# Reshaping a two-helix binder for a bacterial tRNA methyltransferase domain

Our target is a bacterial tRNA (guanine-N(1)-)-methyltransferase C-terminal domain-containing protein, and our binder is a 64-residue miniprotein.

Target sequence: MTGSANLYLALIHHPVYNKRAEVIASAVSNLDLHDISRAAKTYSAQAFYVVTPLADQRELVRRIVSHWTQGAGASYNPDRRAALEIIRIVSSLDDAVDEISGKGGQGRPVMVVTDARAHPQSISYTELSEMLDSGRPFLLIFGTAWGLTREFIERADFVLAPIMGPTGYNHLSVRSAAAIILDRLLGRER

Starting binder sequence: NKNMIQLIKEFLEELYEQLEEAEEELEEGEGDKEETEELIEFYKFEIKFLEELLKEYEEKEAKQ

The predicted pose of the binder on its target:
């Protein structure tokens, strides 16, 4: 049992591809908010950034989060409150990076993108887990819809190797991918 | 171009589907009964909040 990593998560809704390879801003999913924040809380992530340029979607997320953290949901389910309290709602990745950088003067996070597609310069889970021991801030970045754009991925410091099972099937929901990746990086054995 | 009303309705559609699946699982006796009942209560709780929120935004639009 080691100490917790200095890890942040971000879920990116723009720029992402739709099914036709067009660049879009995807819609926020209510299940993503609950399931990813619960996974992030389980592994002691510092914050979970929901990133979208769409003002109405940010307002909807804010209302849902407030319902569970300050409204009727807060007394109804304290465990759910604790999970959703780590959600941060921002308009861009740069805003998330600025917030992380300014917290305690810790500086720019190492940006690690996840992608279902294989990349020749991907790092392994073992490599990333070892880097997390440094105490430096890390931002683990997930895409939505049909994936992050190439230009967006190129901004990252690293790309994490895709989740590979025993078959060629690789079509996990982002909620499932986040949970698996967090457990591979930070989980206790057995 | 989705407005707030459309967004809330999409969230509700997702939750209605999840609730229906959980209720079917409970009726068929599949899985842990207590866990499924807790999940059903969670879906109902969030649906109620979103239905109230939808009504709020529909009333705002009607008054413009």
């Amino acid at each position: 049992m080691t100490g917790s990593a200095n890890l942040y998560l971000a879920l990116i809704h723009h720029p992402v591809y739709n099914k036709r390879a067009e660049v879009i801003a995807s819609a926020v999913s209510n299940l993503d908010l609950h399931d990813i924040s619960r996974a992030a809380k389980t592994y002691s992530a510092q914050a979970f950034y929901v990133v979208t340029p769409l003002a109405d979607q940010r307002e909807l997320v804010r209302r849902i989060v407030s319902h569970w953290t300050q409204g009727a949901g807060a007394s109804y389910n304290p465990d759910r409150r604790a999970a959703l309290e780590i959600i941060r709602i921002v308009s861009s990745l740069d805003d998330a990076v600025d917030e992380i950088s300014g917290k305690g003067g810790q500086g720019r996070p190492v940006m690690v993108v996840t992608d279902a597609r294989a990349h020749p310069q991907s790092i392994s889970y073992t490599e990333l887990s070892e880097m997390l021991d440094s105490g430096r801030p890390f931002l683990l970045i997930f895409g939505t819809a049909w994936g992050l754009t190439r230009e967006f991925i190129e901004r990252a410091d690293f790309v994490l190797a895709p989740i590979m099972g025993p078959t060629g099937y690789n079509h996990l929901s982002v909620r499932s991918a986040a949970a698996i990746i967090l457990d591979r990086l930070l989980g206790r054995e057995r | 171009n989705k407005n707030m009303i459309q967004l809330i309705k999409e969230f509700l559609e997702e939750l209605y589907e999840q609730l229906e699946e959980a209720e079917e699982e409970l009726e068929e006796g599949e899985g842990d009964k207590e866990e499924t009942e807790e999940l059903i209560e969670f879906y109902k709780f969030e649906i109620k909040f979103l239905e109230e929120l939808l009504k709020e935004y529909e009333e705002k639009e009607a008054k413009q």

The site centres on a target helix carrying D56, Q57, L60, R63, I64, H67 and W68. Beside it lie the loop A27–S29, the helical residues N30 and H34, and the stretch from A72 to R80. The binder lays two helices across this surface, with M4, L7 and F11 facing it from the first, and F42, F45, E46, F49, L53 and E56 from the second.

All the structures and outcomes here are model predictions, with no experiment behind them. Each step is compared with the current lead, initially the starting binder.

## 1. E20A

Binder E20, in the first helix, has no lasting contact with the target. If the current lead acquires E20A, which way would binding move?

Probably nowhere: the prediction stays about flat, and the lead is unchanged. Alanine makes no contact either, and it suits a helix, so little seems to be at stake.

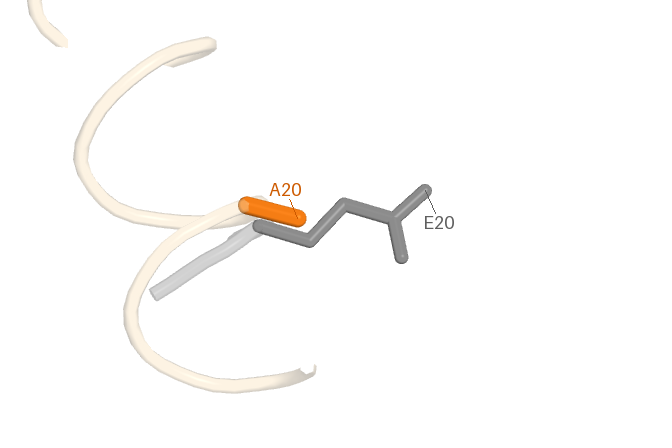
E20A has no target residue near enough to draw; in these close-ups old side chains are gray, new ones orange and target residues blue. Here and below, any dashes link polar atoms that lie close in one sampled model; the text goes by what most predictions agree on, which may be fewer bonds.

## 2. M4G+I8L+E14S+F49Y

In the binder's first helix, M4 rests on target D56, E59 and L60, I8 grazes target L60, and E14 hydrogen-bonds to target S29 and touches L31. In the second, F49 covers target R63, I64 and H67. Would you expect M4G+I8L+E14S+F49Y to destabilise the complex?

Yes, the complex is likely destabilised, so the swaps are dropped. G4 hardly reaches the target and S14 loses its partners, although L8 settles against target L60. Y49 hydrogen-bonds to the backbone of target R63 and keeps H67 but gives up I64. Lost packing may outweigh the gains, but we cannot single out one swap.

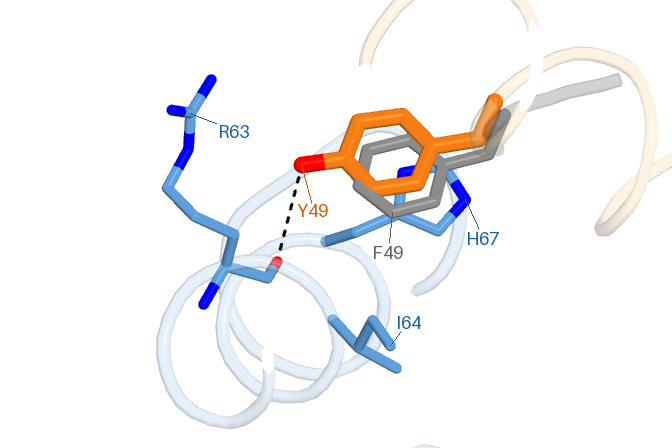
F49Y with target R63, I64 and H67.

## 3. L7T+F11I+L53F+E56L

Binder L7 lies against target D56 and Q57, while F11 spans target V28, S29, N30, L60 and I64. On the second helix, L53 leans on target R63 and E56 forms a salt bridge with it. Does L7T+F11I+L53F+E56L bring about stronger binding?

No, predicted binding weakens sharply, and the lead stands. The model cannot place this binder reliably, so we have no new contacts to read. Shrinking two hydrophobic side chains while removing a salt bridge may be too much at once.

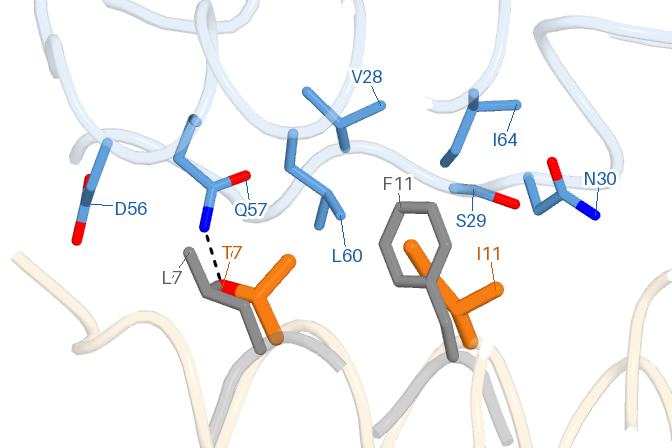
F11I and L7T with target V28, S29, N30, D56, Q57, L60 and I64.

## 4. F42L

Binder F42, in the second helix, touches target H34, W68 and R80. Suppose the current lead takes on F42L: where does binding go?

It is predicted to stay about level, and F42 remains. Leucine lets go of target H34 but still reaches W68 and R80, which suggests that an aromatic ring is optional here.

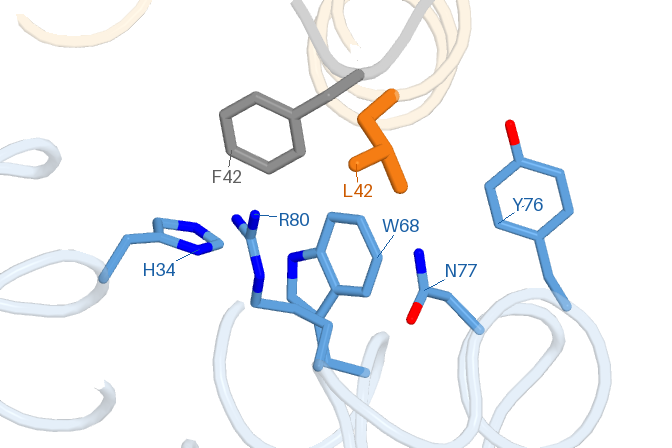
F42L with target H34, W68, Y76, N77 and R80.

## 5. M4I

Binder M4 sits near the start of the first helix, against target D56, E59 and L60. Would you expect M4I to unsettle the complex?

No, the complex is likely stabilised, and this design becomes the current lead. I4 contacts target D56, Q57 and L60. Binder L7 trades target D56 for A27 and L60, and binder I8 also closes on L60. The compact, branched side chain probably lets the helix gather a tighter hydrophobic cluster around that target leucine.

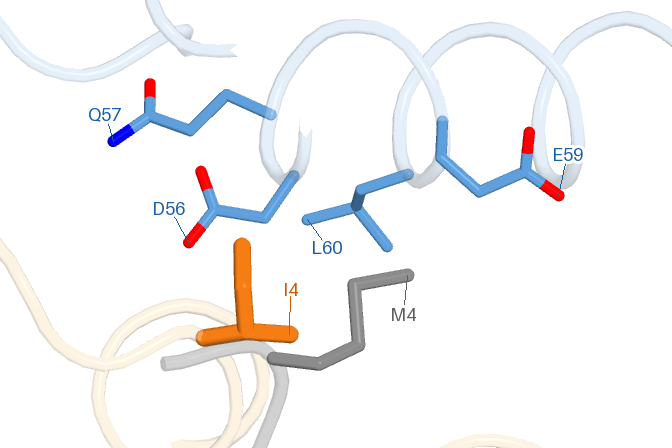
M4I with target D56, Q57, E59 and L60.

## 6. F49A

In the current lead, the ring of binder F49 lies over target I64 and H67. Does F49A strengthen binding?

No, modelled binding is much weaker, so F49 stays. Alanine still touches target H67 but no longer reaches I64. A methyl group presumably leaves a gap where the ring covered hydrophobic surface.

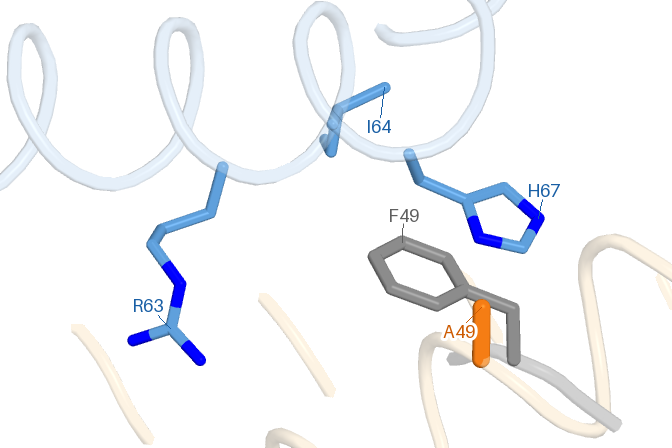
F49A with target R63, I64 and H67.

## 7. K60F

Binder K60, late in the second helix, holds its positive charge close to that of target R63. If we make the swap K60F, which way does binding shift?

Most likely it hardly shifts, and we keep the same lead. The like-charge pairing disappears, but phenylalanine finds no steady partner. A flexible lysine at the edge of the site probably pays little for being near an arginine.

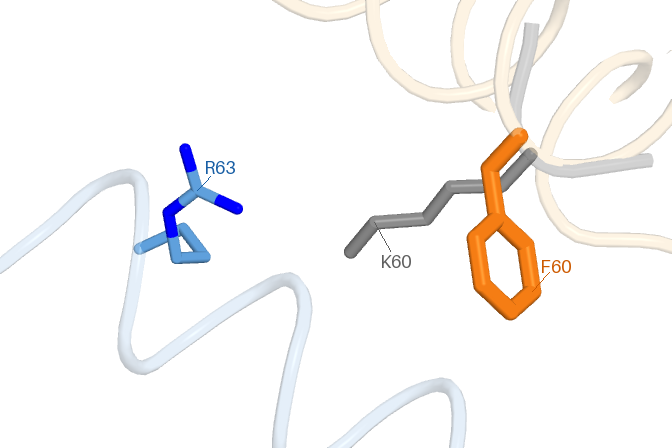
K60F with target R63.

## 8. E56T

One turn earlier, binder E56 makes its salt bridge with target R63. Should E56T destabilise the complex?

Yes, it is predicted to do so severely, and the swap is discarded. Short, uncharged threonine has no lasting target contact, and binder L53 loses its hold on target R63 too. The salt bridge may both attract the arginine and position it for packing.

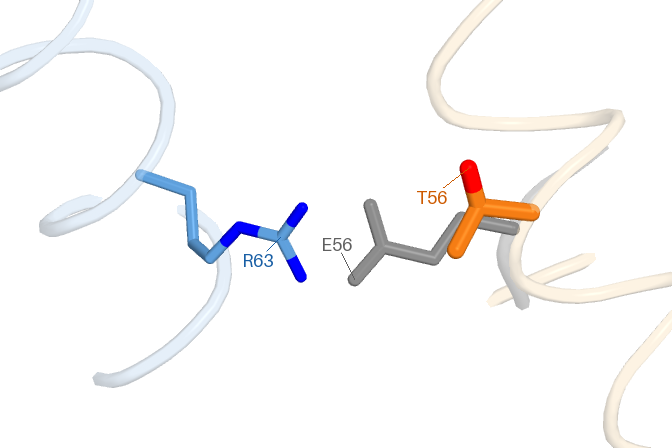
E56T with target R63.

## 9. E46K

Binder E46, in the second helix, hydrogen-bonds to target N30 and H34 and lies along H34 and W68. Does reversing its charge with E46K give stronger binding?

No, predicted binding roughly matches the current lead, which keeps E46. Lysine loses the hydrogen bonds and comes near positive target R80, yet still lies against W68, while binder F42 picks up target Y76 and N77. That packing may make up for the lost polar contacts.

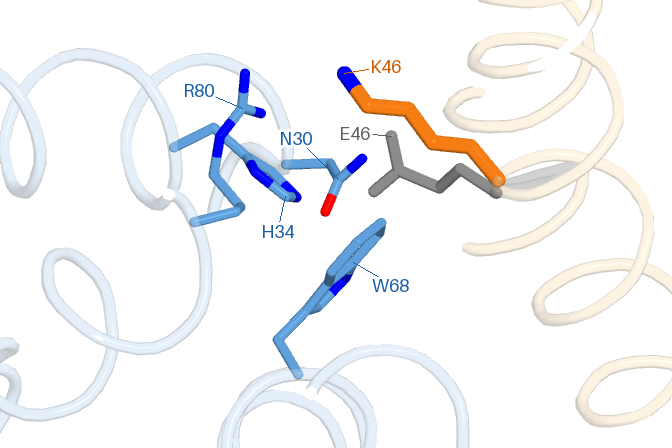
E46K with target N30, H34, W68 and R80.

## 10. L53I

Binder L53 leans on target R63 from the second helix. Were the current lead to gain L53I, how would binding respond?

The prediction is essentially flat, so L53 stays. Isoleucine meets the same arginine, and either hydrophobic shape seems able to support that long side chain.

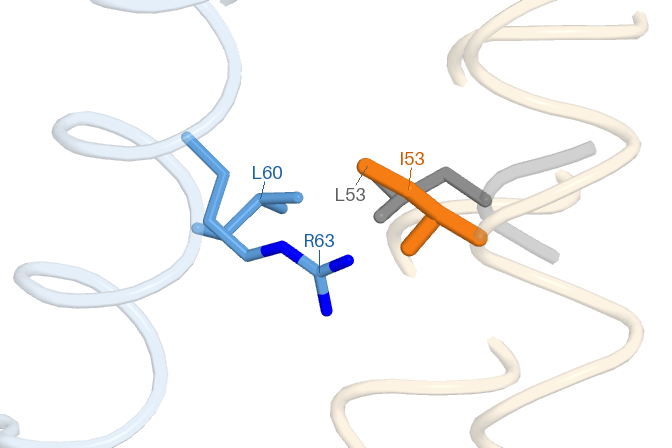
L53I with target L60 and R63.

## 11. L7H

Binder L7 now nestles among target A27, Q57 and L60. Would you expect L7H to make the complex less stable?

Yes, computed stability falls steeply, and L7 is retained. Histidine touches target D56 and Q57 and hydrogen-bonds to Q57, but abandons A27 and L60. The new bond apparently cannot repay the loss of hydrophobic contact.

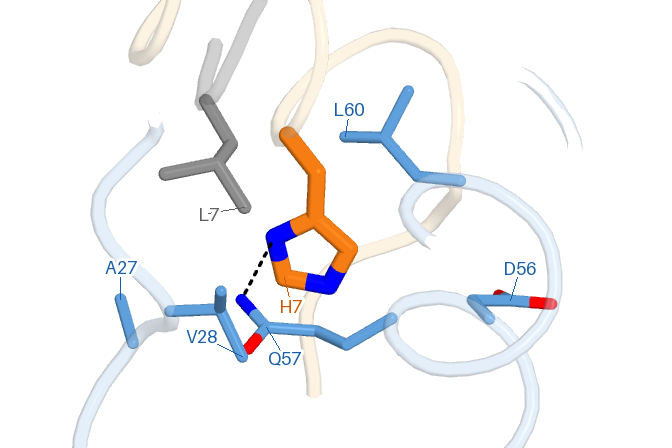
L7H with target A27, V28, D56, Q57 and L60.

## 12. E46V

We return to binder E46, with its hydrogen bonds to target N30 and H34 and its contact with W68. Does E46V tighten binding?

No, predicted binding is far weaker, and the lead is unchanged. No dependable bound arrangement emerges, so contacts cannot explain the result. Since lysine is tolerated, losing the negative charge is unlikely to be the whole cause. Valine may be too short to lie along target W68, and it is less comfortable in a helix.

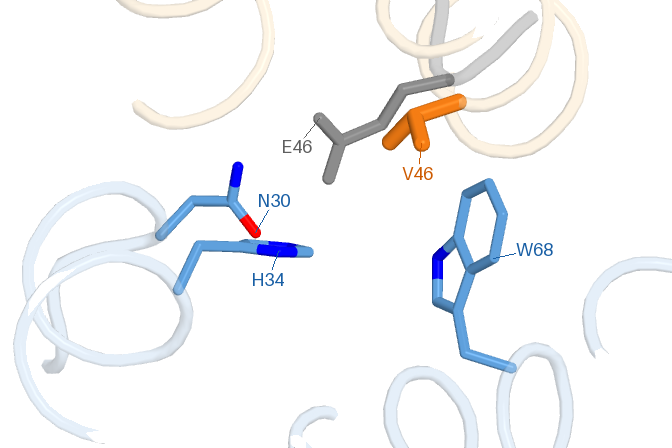
E46V with target N30, H34 and W68.

## 13. F11L

Binder F11 bridges target V28, S29 and N30 on one side and L60 and I64 on the other. With F11L in the current lead, which direction would binding take?

Downward, most likely, so the swap is left behind. Leucine keeps only target S29 and L60. It seems too small to fill the space between the target's loop and helix.

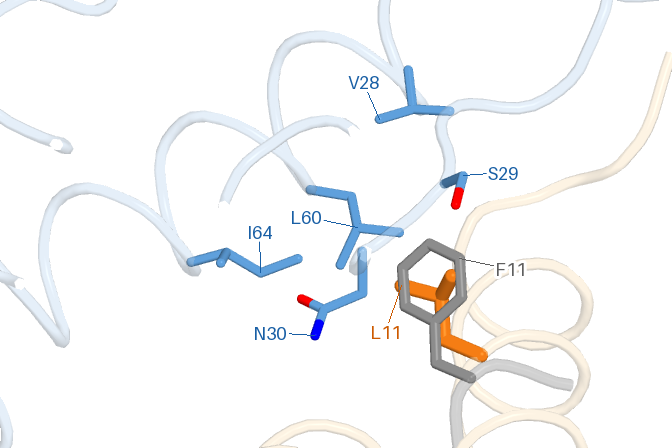
F11L with target V28, S29, N30, L60 and I64.

## 14. I4K

Binder I4 touches target Q57, L60 and the acidic D56. Would I4K destabilise the complex?

Yes, the modelled complex is much less stable, and I4 stays. Lysine touches only target D56, with no salt bridge, and binder L7 slips off target A27. Despite the nearby acid, this position appears to need hydrophobic contact with target L60.

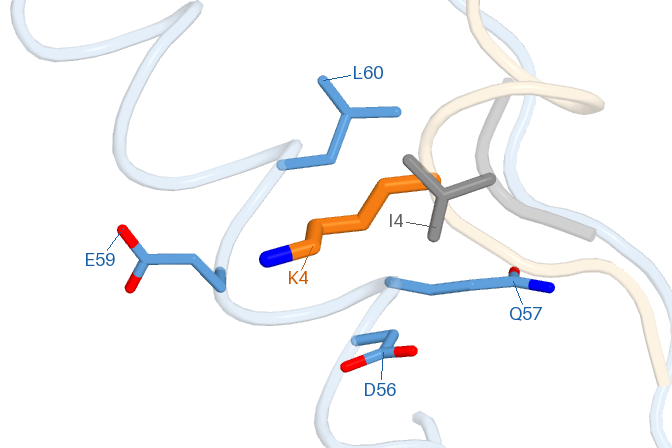
I4K with target D56, Q57, E59 and L60.

## 15. F42Y

In the current lead, binder F42 rests against target W68 and R80. Does adding a hydroxyl with F42Y bring stronger binding?

No, predicted binding is about equal, and the lead keeps F42. Tyrosine hydrogen-bonds to target H34 and R80 and touches both, along with W68. The new bonds may only replace those that these groups would make with water. All three residues tried here reach target W68 and R80, and all fare alike.

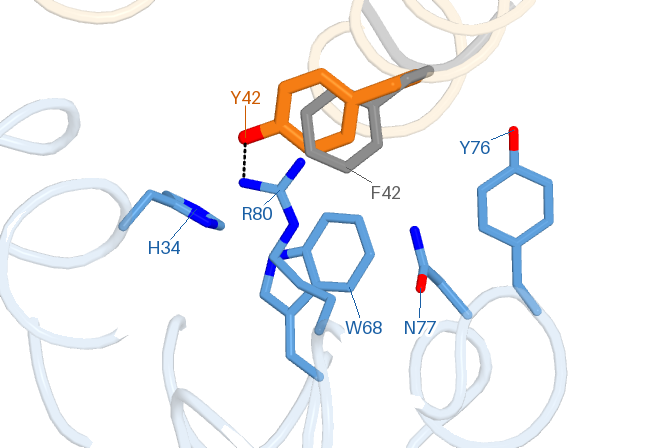
F42Y with target H34, W68, Y76, N77 and R80.

## 16. F11Y

Binder F11 still spans target V28, S29, N30, L60 and I64. If it gains a hydroxyl through F11Y, where would binding head?

Upward, most likely, and this becomes the current lead. Tyrosine keeps contact with target N30, L60 and I64 and hydrogen-bonds to Q57 and the backbone of V28. Nearby, binder I4 and L7 shift toward target D56. Unlike leucine, tyrosine preserves the ring's reach, and it probably gains by anchoring its tip to the target's loop.

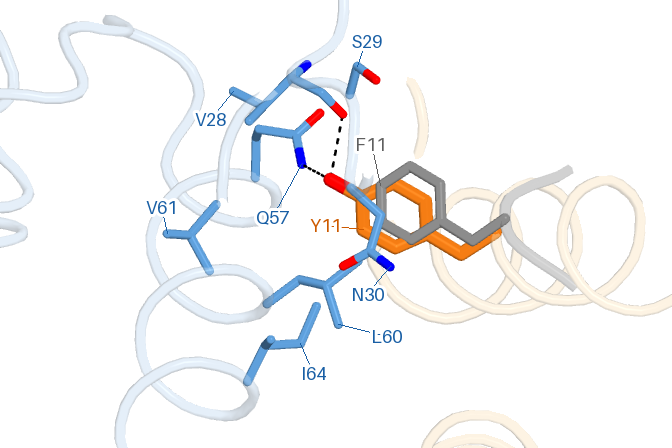
F11Y with target V28, S29, N30, Q57, L60, V61 and I64.

## 17. Q18N

Binder Q18, further along the first helix, only brushes target L31. Would you expect Q18N to loosen the complex?

No, stability likely stays about the same, and Q18 remains. The shorter asparagine has no steady contact, suggesting that the light touch contributes little.

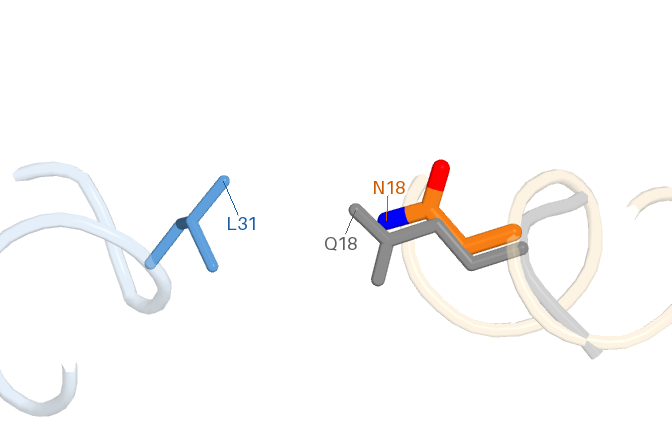
Q18N with target L31.

## 18. N3P+E13Q+E14N+L15V

Binder N3, in the loop before the first helix, grazes target D56. Within that helix, L15 skims target N30, while E13 and E14 have no lasting target contacts in the current lead. Does N3P+E13Q+E14N+L15V bring about stronger binding?

Yes, stronger binding is predicted, and all four swaps are carried forward. None of the new residues holds a steady target contact. Instead, binder I4 regains target Q57 and binder L7 regains target A27 and L60, while some contacts with D56 and E59 fade. Proline may steady the start of the helix, and removing two acidic side chains may help, but the contacts offer no direct explanation and no single swap can take the credit.

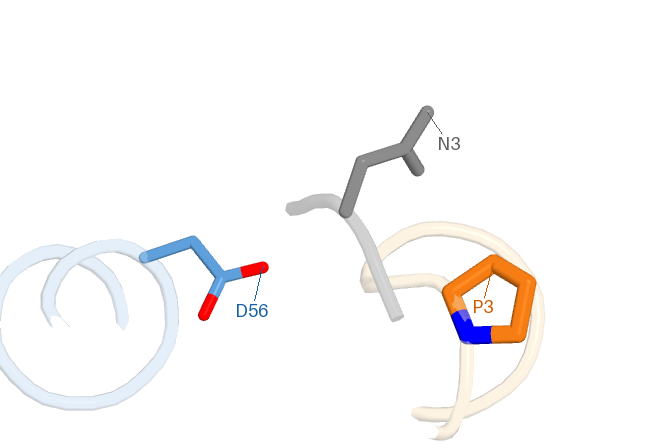
N3P with target D56.

## The resulting design

The best design overall comes from step 18 and carries N3P+M4I+F11Y+E13Q+E14N+L15V. It is predicted to bind far better than the starting binder, with a confidently modelled interface.

Final binder sequence: NKPIIQLIKEYLQNVYEQLEEAEEELEEGEGDKEETEELIEFYKFEIKFLEELLKEYEEKEAKQ

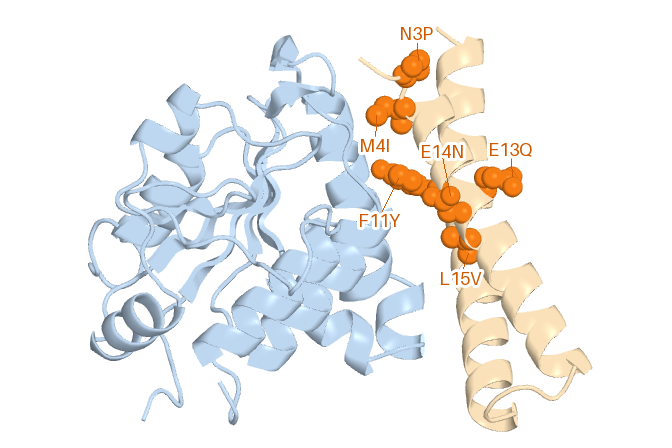
The whole final complex, with the target pale blue, the binder pale orange and side chains that differ from the start as orange spheres.

## What this target wants from a binder

On the binder's first helix, the predictions favor a hydrophobic cluster around target L60, made by isoleucine at 4 and leucine at 7, with I8 alongside. Position 11 does best with tyrosine, whose ring covers target L60 and I64 while its hydroxyl bonds to the backbone of V28.

On the second helix, they favor a large hydrophobic side chain at 49, over target I64 and H67, and glutamate at 56, paired with target R63. Position 46 appears to need a long side chain against target W68, of either charge. Binder F45 contacts target H67, W68, A72, G73 and Y76, but is never varied, so its importance is untested. There is more freedom at binder 42, which accepts leucine, phenylalanine or tyrosine, and at 53, which accepts leucine or isoleucine. The swaps at binder 18, 20 and 60 make little difference.

The predictions argue against lysine at binder 4, histidine at 7, smaller side chains at 11 or 49, valine at 46 and losing the salt bridge at 56. An added hydrogen bond is no guarantee of a gain, and it looks most useful where the hydrophobic packing around it survives.